Target, an ArsR-family transcriptional regulator from Actinomycetota: MADPTLTAPIPVSCCAPLAETALDDERAVGLSAMFKALGDPVRLRLLSLITSAPDEICVCDLTGAFDLTGATISHHLKVLRTAGLVDCERRGTWVYYWPLRDNLRKLSALLDSPVG

Starting nanobody (VHH), numbered sequentially rather than by an antibody scheme: QVQLVESGGGSVQAGGSLRLSCAASGRTDSIIGTAWFRQAPGKERENVAVISSSGRYTYYAESVKGRFTISRDNAKNTVYLQMNSLKPEDTAVYYCAADAGLKGSDISEGSFDYWGQGTQVTVSS

Folding the sequences together gives this model.
Amino acid sequence: MADPTLTAPIPVSCCAPLAETALDDERAVGLSAMFKALGDPVRLRLLSLITSAPDEICVCDLTGAFDLTGATISHHLKVLRTAGLVDCERRGTWVYYWPLRDNLRKLSALLDSPVG
Amino acid sequence: QVQLVESGGGSVQAGGSLRLSCAASGRTDSIIGTAWFRQAPGKERENVAVISSSGRYTYYAESVKGRFTISRDNAKNTVYLQMNSLKPEDTAVYYCAADAGLKGSDISEGSFDYWGQGTQVTVSS
Repeated sequence: MADPTLTAPIPVSCCAPLAETALDDERAVGLSAMFKALGDPVRLRLLSLITSAPDEICVCDLTGAFDLTGATISHHLKVLRTAGLVDCERRGTWVYYWPLRDNLRKLSALLDSPVG
Repeated sequence: QVQLVESGGGSVQAGGSLRLSCAASGRTDSIIGTAWFRQAPGKERENVAVISSSGRYTYYAESVKGRFTISRDNAKNTVYLQMNSLKPEDTAVYYCAADAGLKGSDISEGSFDYWGQGTQVTVSS
């Protein structure tokens, strides 16, 4: 009765090695920088405005949504851009912002990863 | 950091043409727009033209509209200013400036983060 073939094979989805599915060091550094940038209520609201806009949004509309100085809003936007959450472009007299959706998908995937 | 080097300045007769170049080096991926400014003797520095980092959006001062064209070659990280139908009032030192999103958001010189050394353009009558 010591026949190893009597044991049912373990399904591949339940036995994946942890090292192959866990977050590696390089991805952890990049993702943590994005989370640090979002650890501020003003920056969360800025990202929400930028991601919910139907198109690229003018910095003038972003500053108008807050009772804060333009300099303060510009600082927060710089933090978001440096972290890779948003990008921007000067278009004539105004700067326009948009989300970097590939990076947003990485955050979403980490937080809501299925165990397979 | 970003370094900007202008070239192409010189002397030309009224009605002539010149092409200025602005070569960018360093962290050029941070640039969100590039502009040309000019300063005539005794006058304040003024915006002449602006181009977005994509090259799709341009702005021109009214005094140069239809005569000047701003363009970019992203492979060379270089922005050009083609100046046609030059007039003596176009005589100035021309400066290349880069916006990296570190300051304000208007077209004033205070909204641009990095500056070249300038190149002289002289238009004789």

The target site comprised a helical face bearing Lys78 and Arg81 and a hairpin running from Cys88 to Val95. The binder's CDR1 lay along the hairpin, CDR2 met Glu89 and the turn, and CDR3 reached Arg90 and the helices. All structures and binding effects described here are computed estimates, not measurements.

The first step combined I32L and D99G. Binder Ile32 had rested against target Cys88, Glu89 and Val95 and shared a backbone hydrogen bond with Arg90, while binder Asp99 formed a salt bridge to that arginine. These mutations greatly weakened predicted affinity. No reliable pose emerged, possibly because a charge pair was removed and the fit against the strand altered.

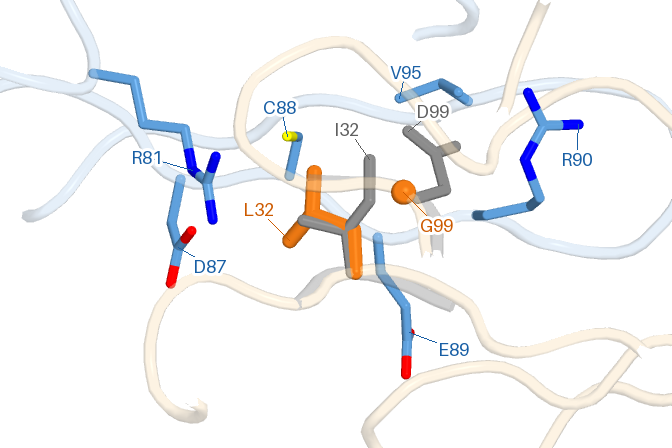
I32L and D99G overlaid on the earlier pose near target Cys88, Glu89, Arg90 and Val95, with old side chains gray, new ones orange and target residues blue. Here and below, any dashes link polar atoms that lie close in one sampled model; only those that persist from model to model count as bonds in the text.

The next step, again from the starting design, paired Y57S with S111N. Binder Tyr57 had lain against target Arg91, and binder Ser111 had grazed Arg90. For this pair, predicted binding got worse. The binder's placement became uncertain; serine may have been too small to replace an aromatic ring against arginine.

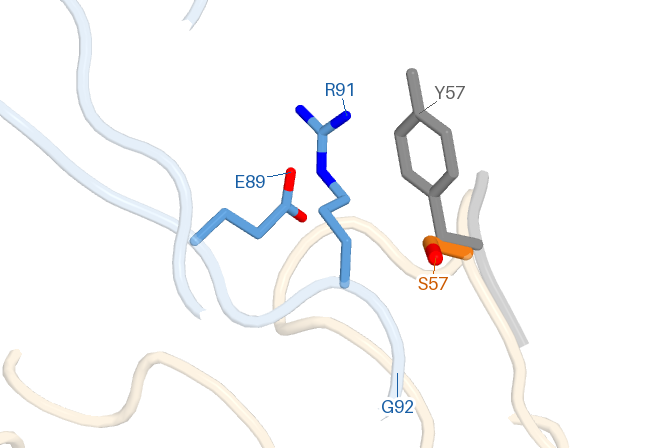
Y57S beside target Glu89, Arg91 and Gly92.

D106E and S111E changed two CDR3 residues near target Arg90: Asp106 had hydrogen-bonded to it through the backbone, and Ser111 had brushed it. Under these mutations, the modelled interface was about as strong as before, and the starting design remained the current lead. Binder Glu106 made no stable contact, and Glu111 only skimmed Arg90. Contacts elsewhere were both gained and lost, but the added charge formed no salt bridge.

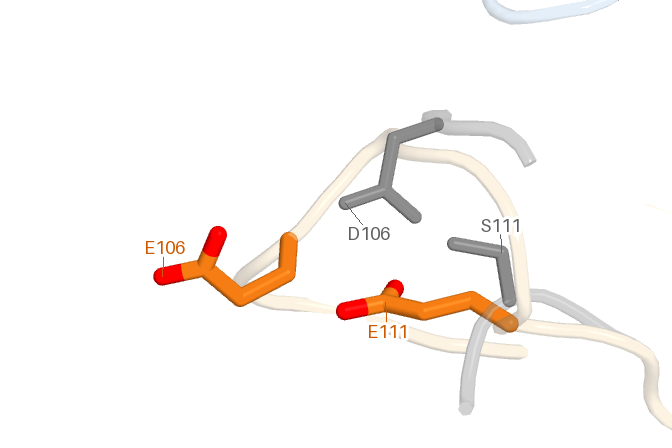
D106E and S111E, with the old binder overlaid on the new pose.

G33P and Y57F replaced a glycine marginally touching target Arg90 and the tyrosine against target Arg91. Upon these changes, the complex was predicted to form far less readily. No dependable pose was obtained. Proline may have distorted CDR1, although its effect was not separated from loss of the tyrosine hydroxyl.

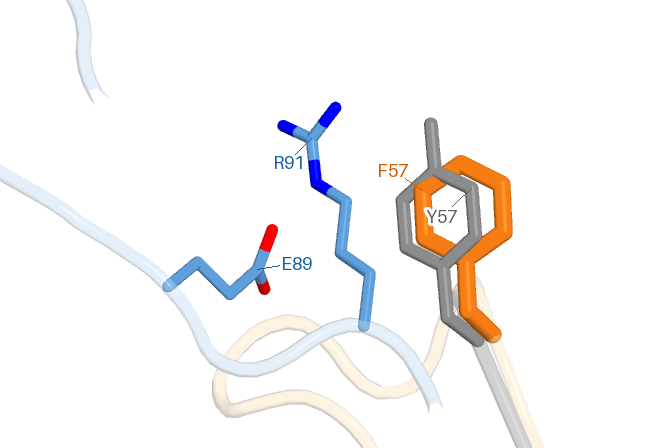
Y57F overlaid on the earlier pose near target Glu89 and Arg91.

I32Q and D106W altered the isoleucine seated on the hairpin and the aspartate whose backbone bonded to target Arg90. The pair sharply reduced predicted affinity. The binder could not be placed reliably, perhaps because polar glutamine suited the patch around target Val95 poorly, or because tryptophan crowded CDR3.

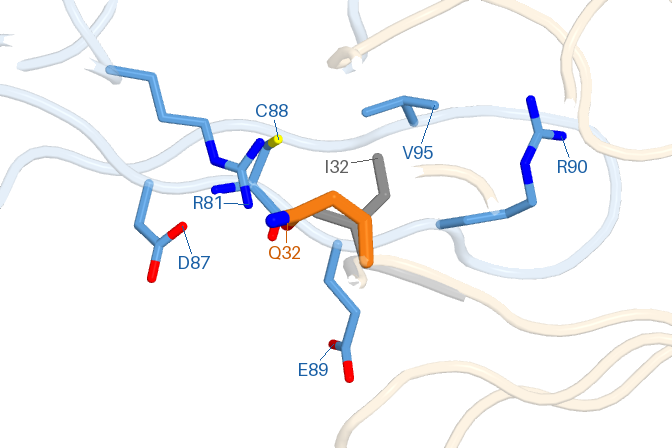
I32Q overlaid on the earlier pose near target Cys88, Glu89, Arg90 and Val95.

S52T and R56K both fell in CDR2, where Ser52 had pressed against and hydrogen-bonded to target Glu89, and Arg56 had no persistent contact. When it came to these mutations, predicted binding got much worse. The pose was unresolved despite the conservative chemistry; threonine's extra methyl group may not have fitted beside Glu89.

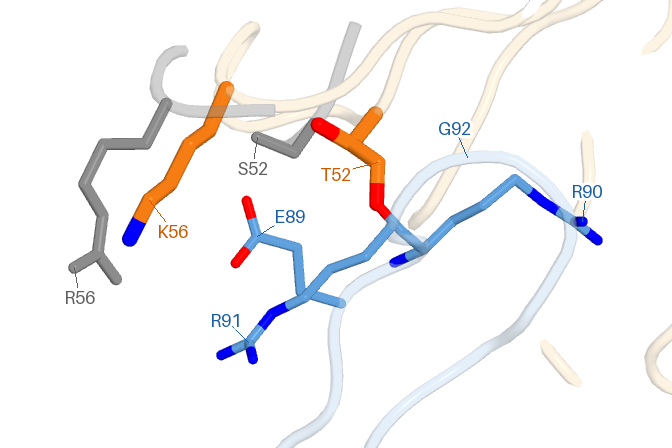
S52T and R56K near target Glu89, Arg90 and Arg91.

Y57N and G101F replaced the ring against target Arg91 and a CDR3 glycine lightly touching target Arg81. Under this pair, the computed interface became much weaker. No trustworthy pose remained. Lost aromatic packing or new bulk in the loop could each have been responsible.

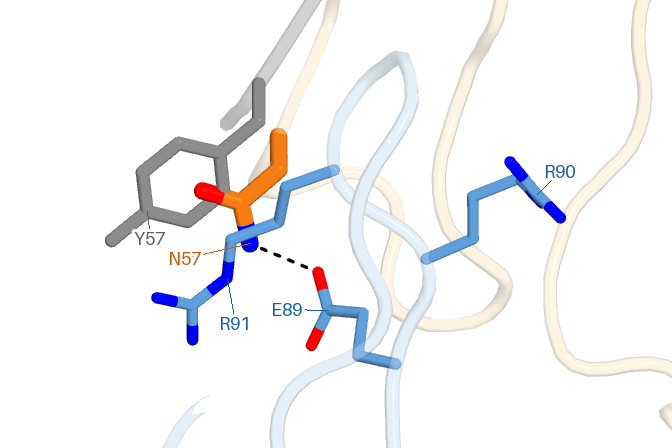
Y57N beside target Glu89, Arg90 and Arg91.

G33N came with S105E. Binder Gly33 had grazed target Arg90, while binder Ser105 had nestled against target Val59 and Val95 and made a backbone hydrogen bond to Arg90. Upon mutation, the complex was expected to form far less readily. Its geometry was uncertain, but both positions may have needed small residues, and two valines would make poor neighbours for a carboxylate.

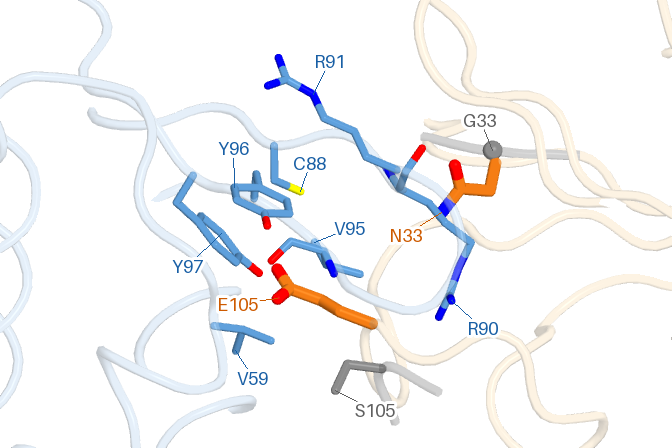
S105E and G33N overlaid on the earlier pose near target Val59, Arg90 and Val95.

D99G and D106N changed two aspartates that engaged target Arg90, through a salt bridge and a backbone hydrogen bond respectively. Together they greatly lowered predicted affinity. No credible pose was found. Both variants containing D99G had fared badly, consistent with a need for negative charge beside Arg90, though neither isolated that mutation.

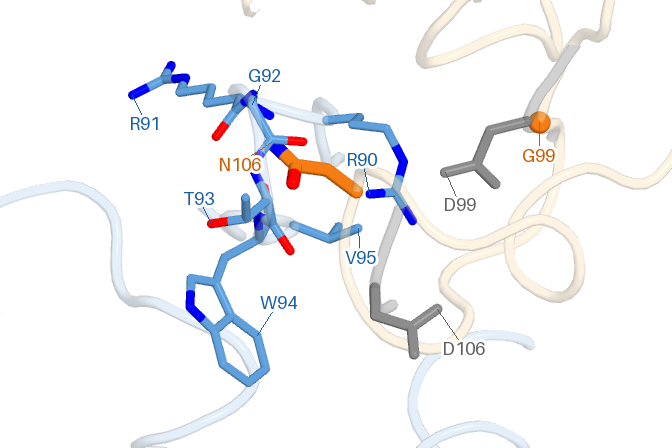
D106N and D99G overlaid on the earlier pose along target Arg90 to Val95.

S30T and Y59L followed. Binder Ser30 had made a backbone hydrogen bond to target Arg81, and binder Tyr59 had covered target Gly92 and Thr93. With this pair, predicted binding got better, and the variant became the current lead. Thr30 kept the hydrogen bond, while Leu59 contacted only Gly92. Leucine may have fitted the turn better, but the contacts did not explain the gain.

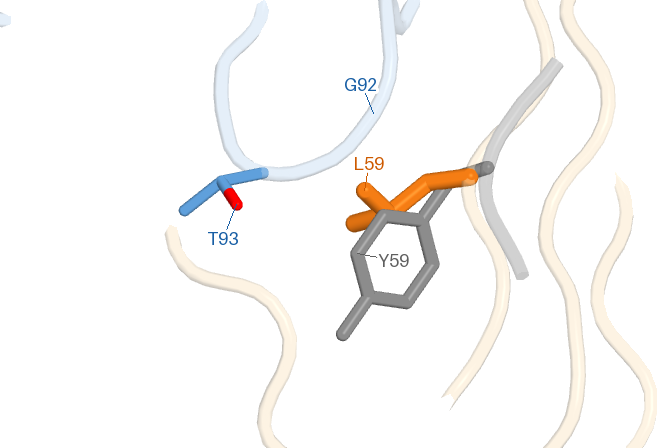
Y59L beside target Gly92 and Thr93.

On that background, Y57N was combined with L102E. Binder Tyr57 still lay against target Arg91, and binder Leu102 now only brushed target Lys78. Under these mutations, the modelled interface became much weaker. No reliable pose showed whether glutamate reached the lysine. The recurrence of Y57N in a large loss suggested that the ring mattered.

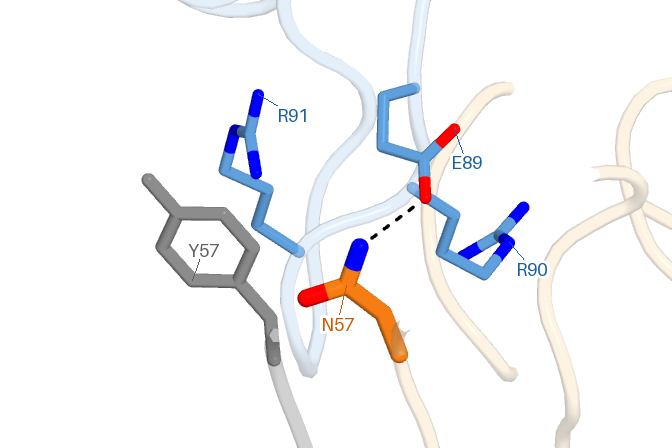
Y57N near target Glu89, Arg90 and Arg91.

Y57F and L59F changed the residues resting on target Arg91 and Gly92, respectively. Upon these substitutions, the complex was predicted to form less readily. Both phenylalanines kept those contacts, leaving the decline unexplained. Because Phe57 allowed a defined pose here, proline seemed the likelier cause of the earlier loss of pose with G33P and Y57F.

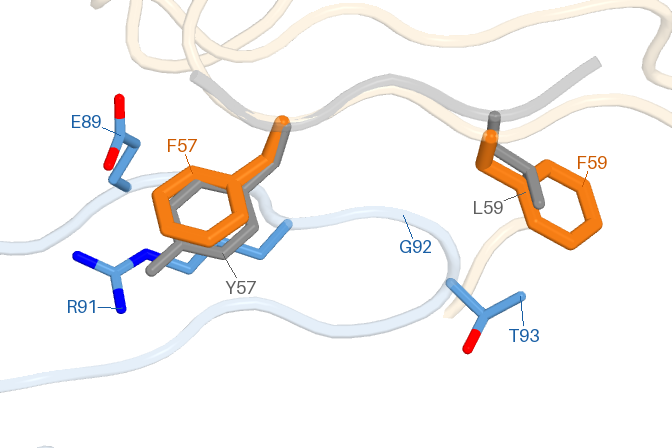
Y57F and L59F near target Glu89, Arg91, Gly92 and Thr93.

L102D and G104A altered CDR3 residues in glancing contact with target Lys78 and Arg90, respectively. They improved predicted affinity, and both were carried into the current lead. Binder Asp102 formed a salt bridge with Lys78, whereas Ala104 still only grazed Arg90. The new charge pair was the likelier contributor, although alanine might also have stiffened the loop.

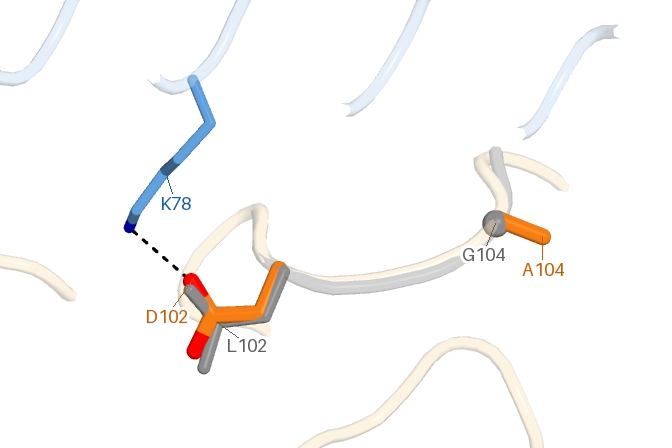
L102D and G104A with target Lys78.

I31Q and S53H replaced a CDR1 isoleucine lacking stable contacts and a CDR2 serine that by then scarcely touched target Glu89. In this case, predicted binding got worse. Neither new residue engaged the target steadily. Binder Ile32 and Ser52 gained packing, but Val50 lost its contact with target Arg90, and backbone hydrogen bonds from binder Ile32 to Arg90 and binder Ser54 to Glu89 disappeared. The loops had apparently shifted on the hairpin.

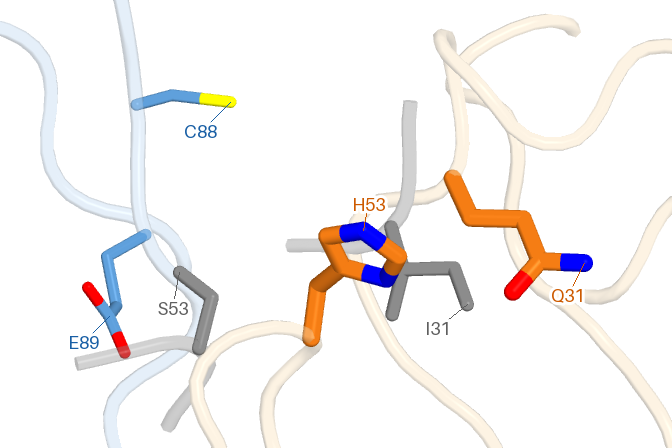
S53H and I31Q near target Cys88 and Glu89.

I107G and S111D changed an isoleucine lying on target Thr93 and the serine at the edge of target Arg90. Under this pair, the computed interface became stronger, and both mutations were kept. Binder Asp111 packed against Arg90 and formed a salt bridge, while Gly107 lightly touched target Thr93 and Trp94. Binder Val50 gained contact with target Gly92, and Ala104 with target Ala71. Binder Ser105 left target Val95 and made a backbone hydrogen bond to target Ser74, and binder Asp106 lost its bond to Arg90. Since glutamate at position 111 had formed no bridge, the shorter aspartate, a loop freed by glycine, or both may have enabled this one.

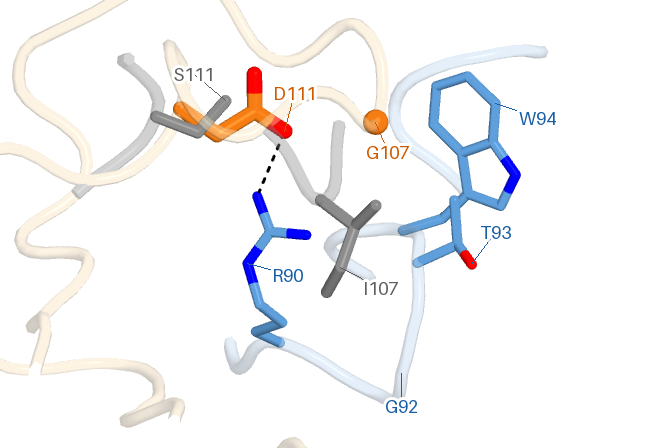
I107G and S111D near target Arg90, Gly92, Thr93 and Trp94.

The best design carried S30T, Y59L, L102D, G104A, I107G and S111D. Its interface was modelled with confidence, and its predicted binding far surpassed that of the starting design.

Final sequence: QVQLVESGGGSVQAGGSLRLSCAASGRTDTIIGTAWFRQAPGKERENVAVISSSGRYTLYAESVKGRFTISRDNAKNTVYLQMNSLKPEDTAVYYCAADAGDKASDGSEGDFDYWGQGTQVTVSS

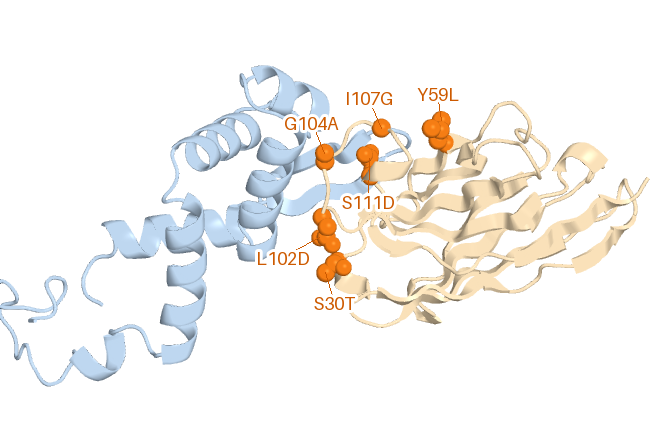
The final complex, with the target pale blue, the binder pale orange and side chains differing from the start as orange spheres.

Overall, the predictions favored short acidic side chains placed to pair with the target's basic residues: binder Asp99 and Asp111 at Arg90, alongside binder Phe112, and binder Asp102 at Lys78. The preferred binder also held the hairpin with hydrophobic Ile32, small polar Ser52 and Ser54 at target Glu89, Tyr57 against target Arg91, and Leu59 at the turn. Backbone hydrogen bonds from binder Thr30 and Ala100 engaged target Arg81.

Because mutations came in pairs, individual preferences remained inferences. The predictions disfavored variants that replaced binder Ile32, Tyr57 or Asp99, or that enlarged Gly33, Ser52, Ser53, Gly101 or Ser105. Added negative charge accompanied better predicted binding only where it formed a salt bridge.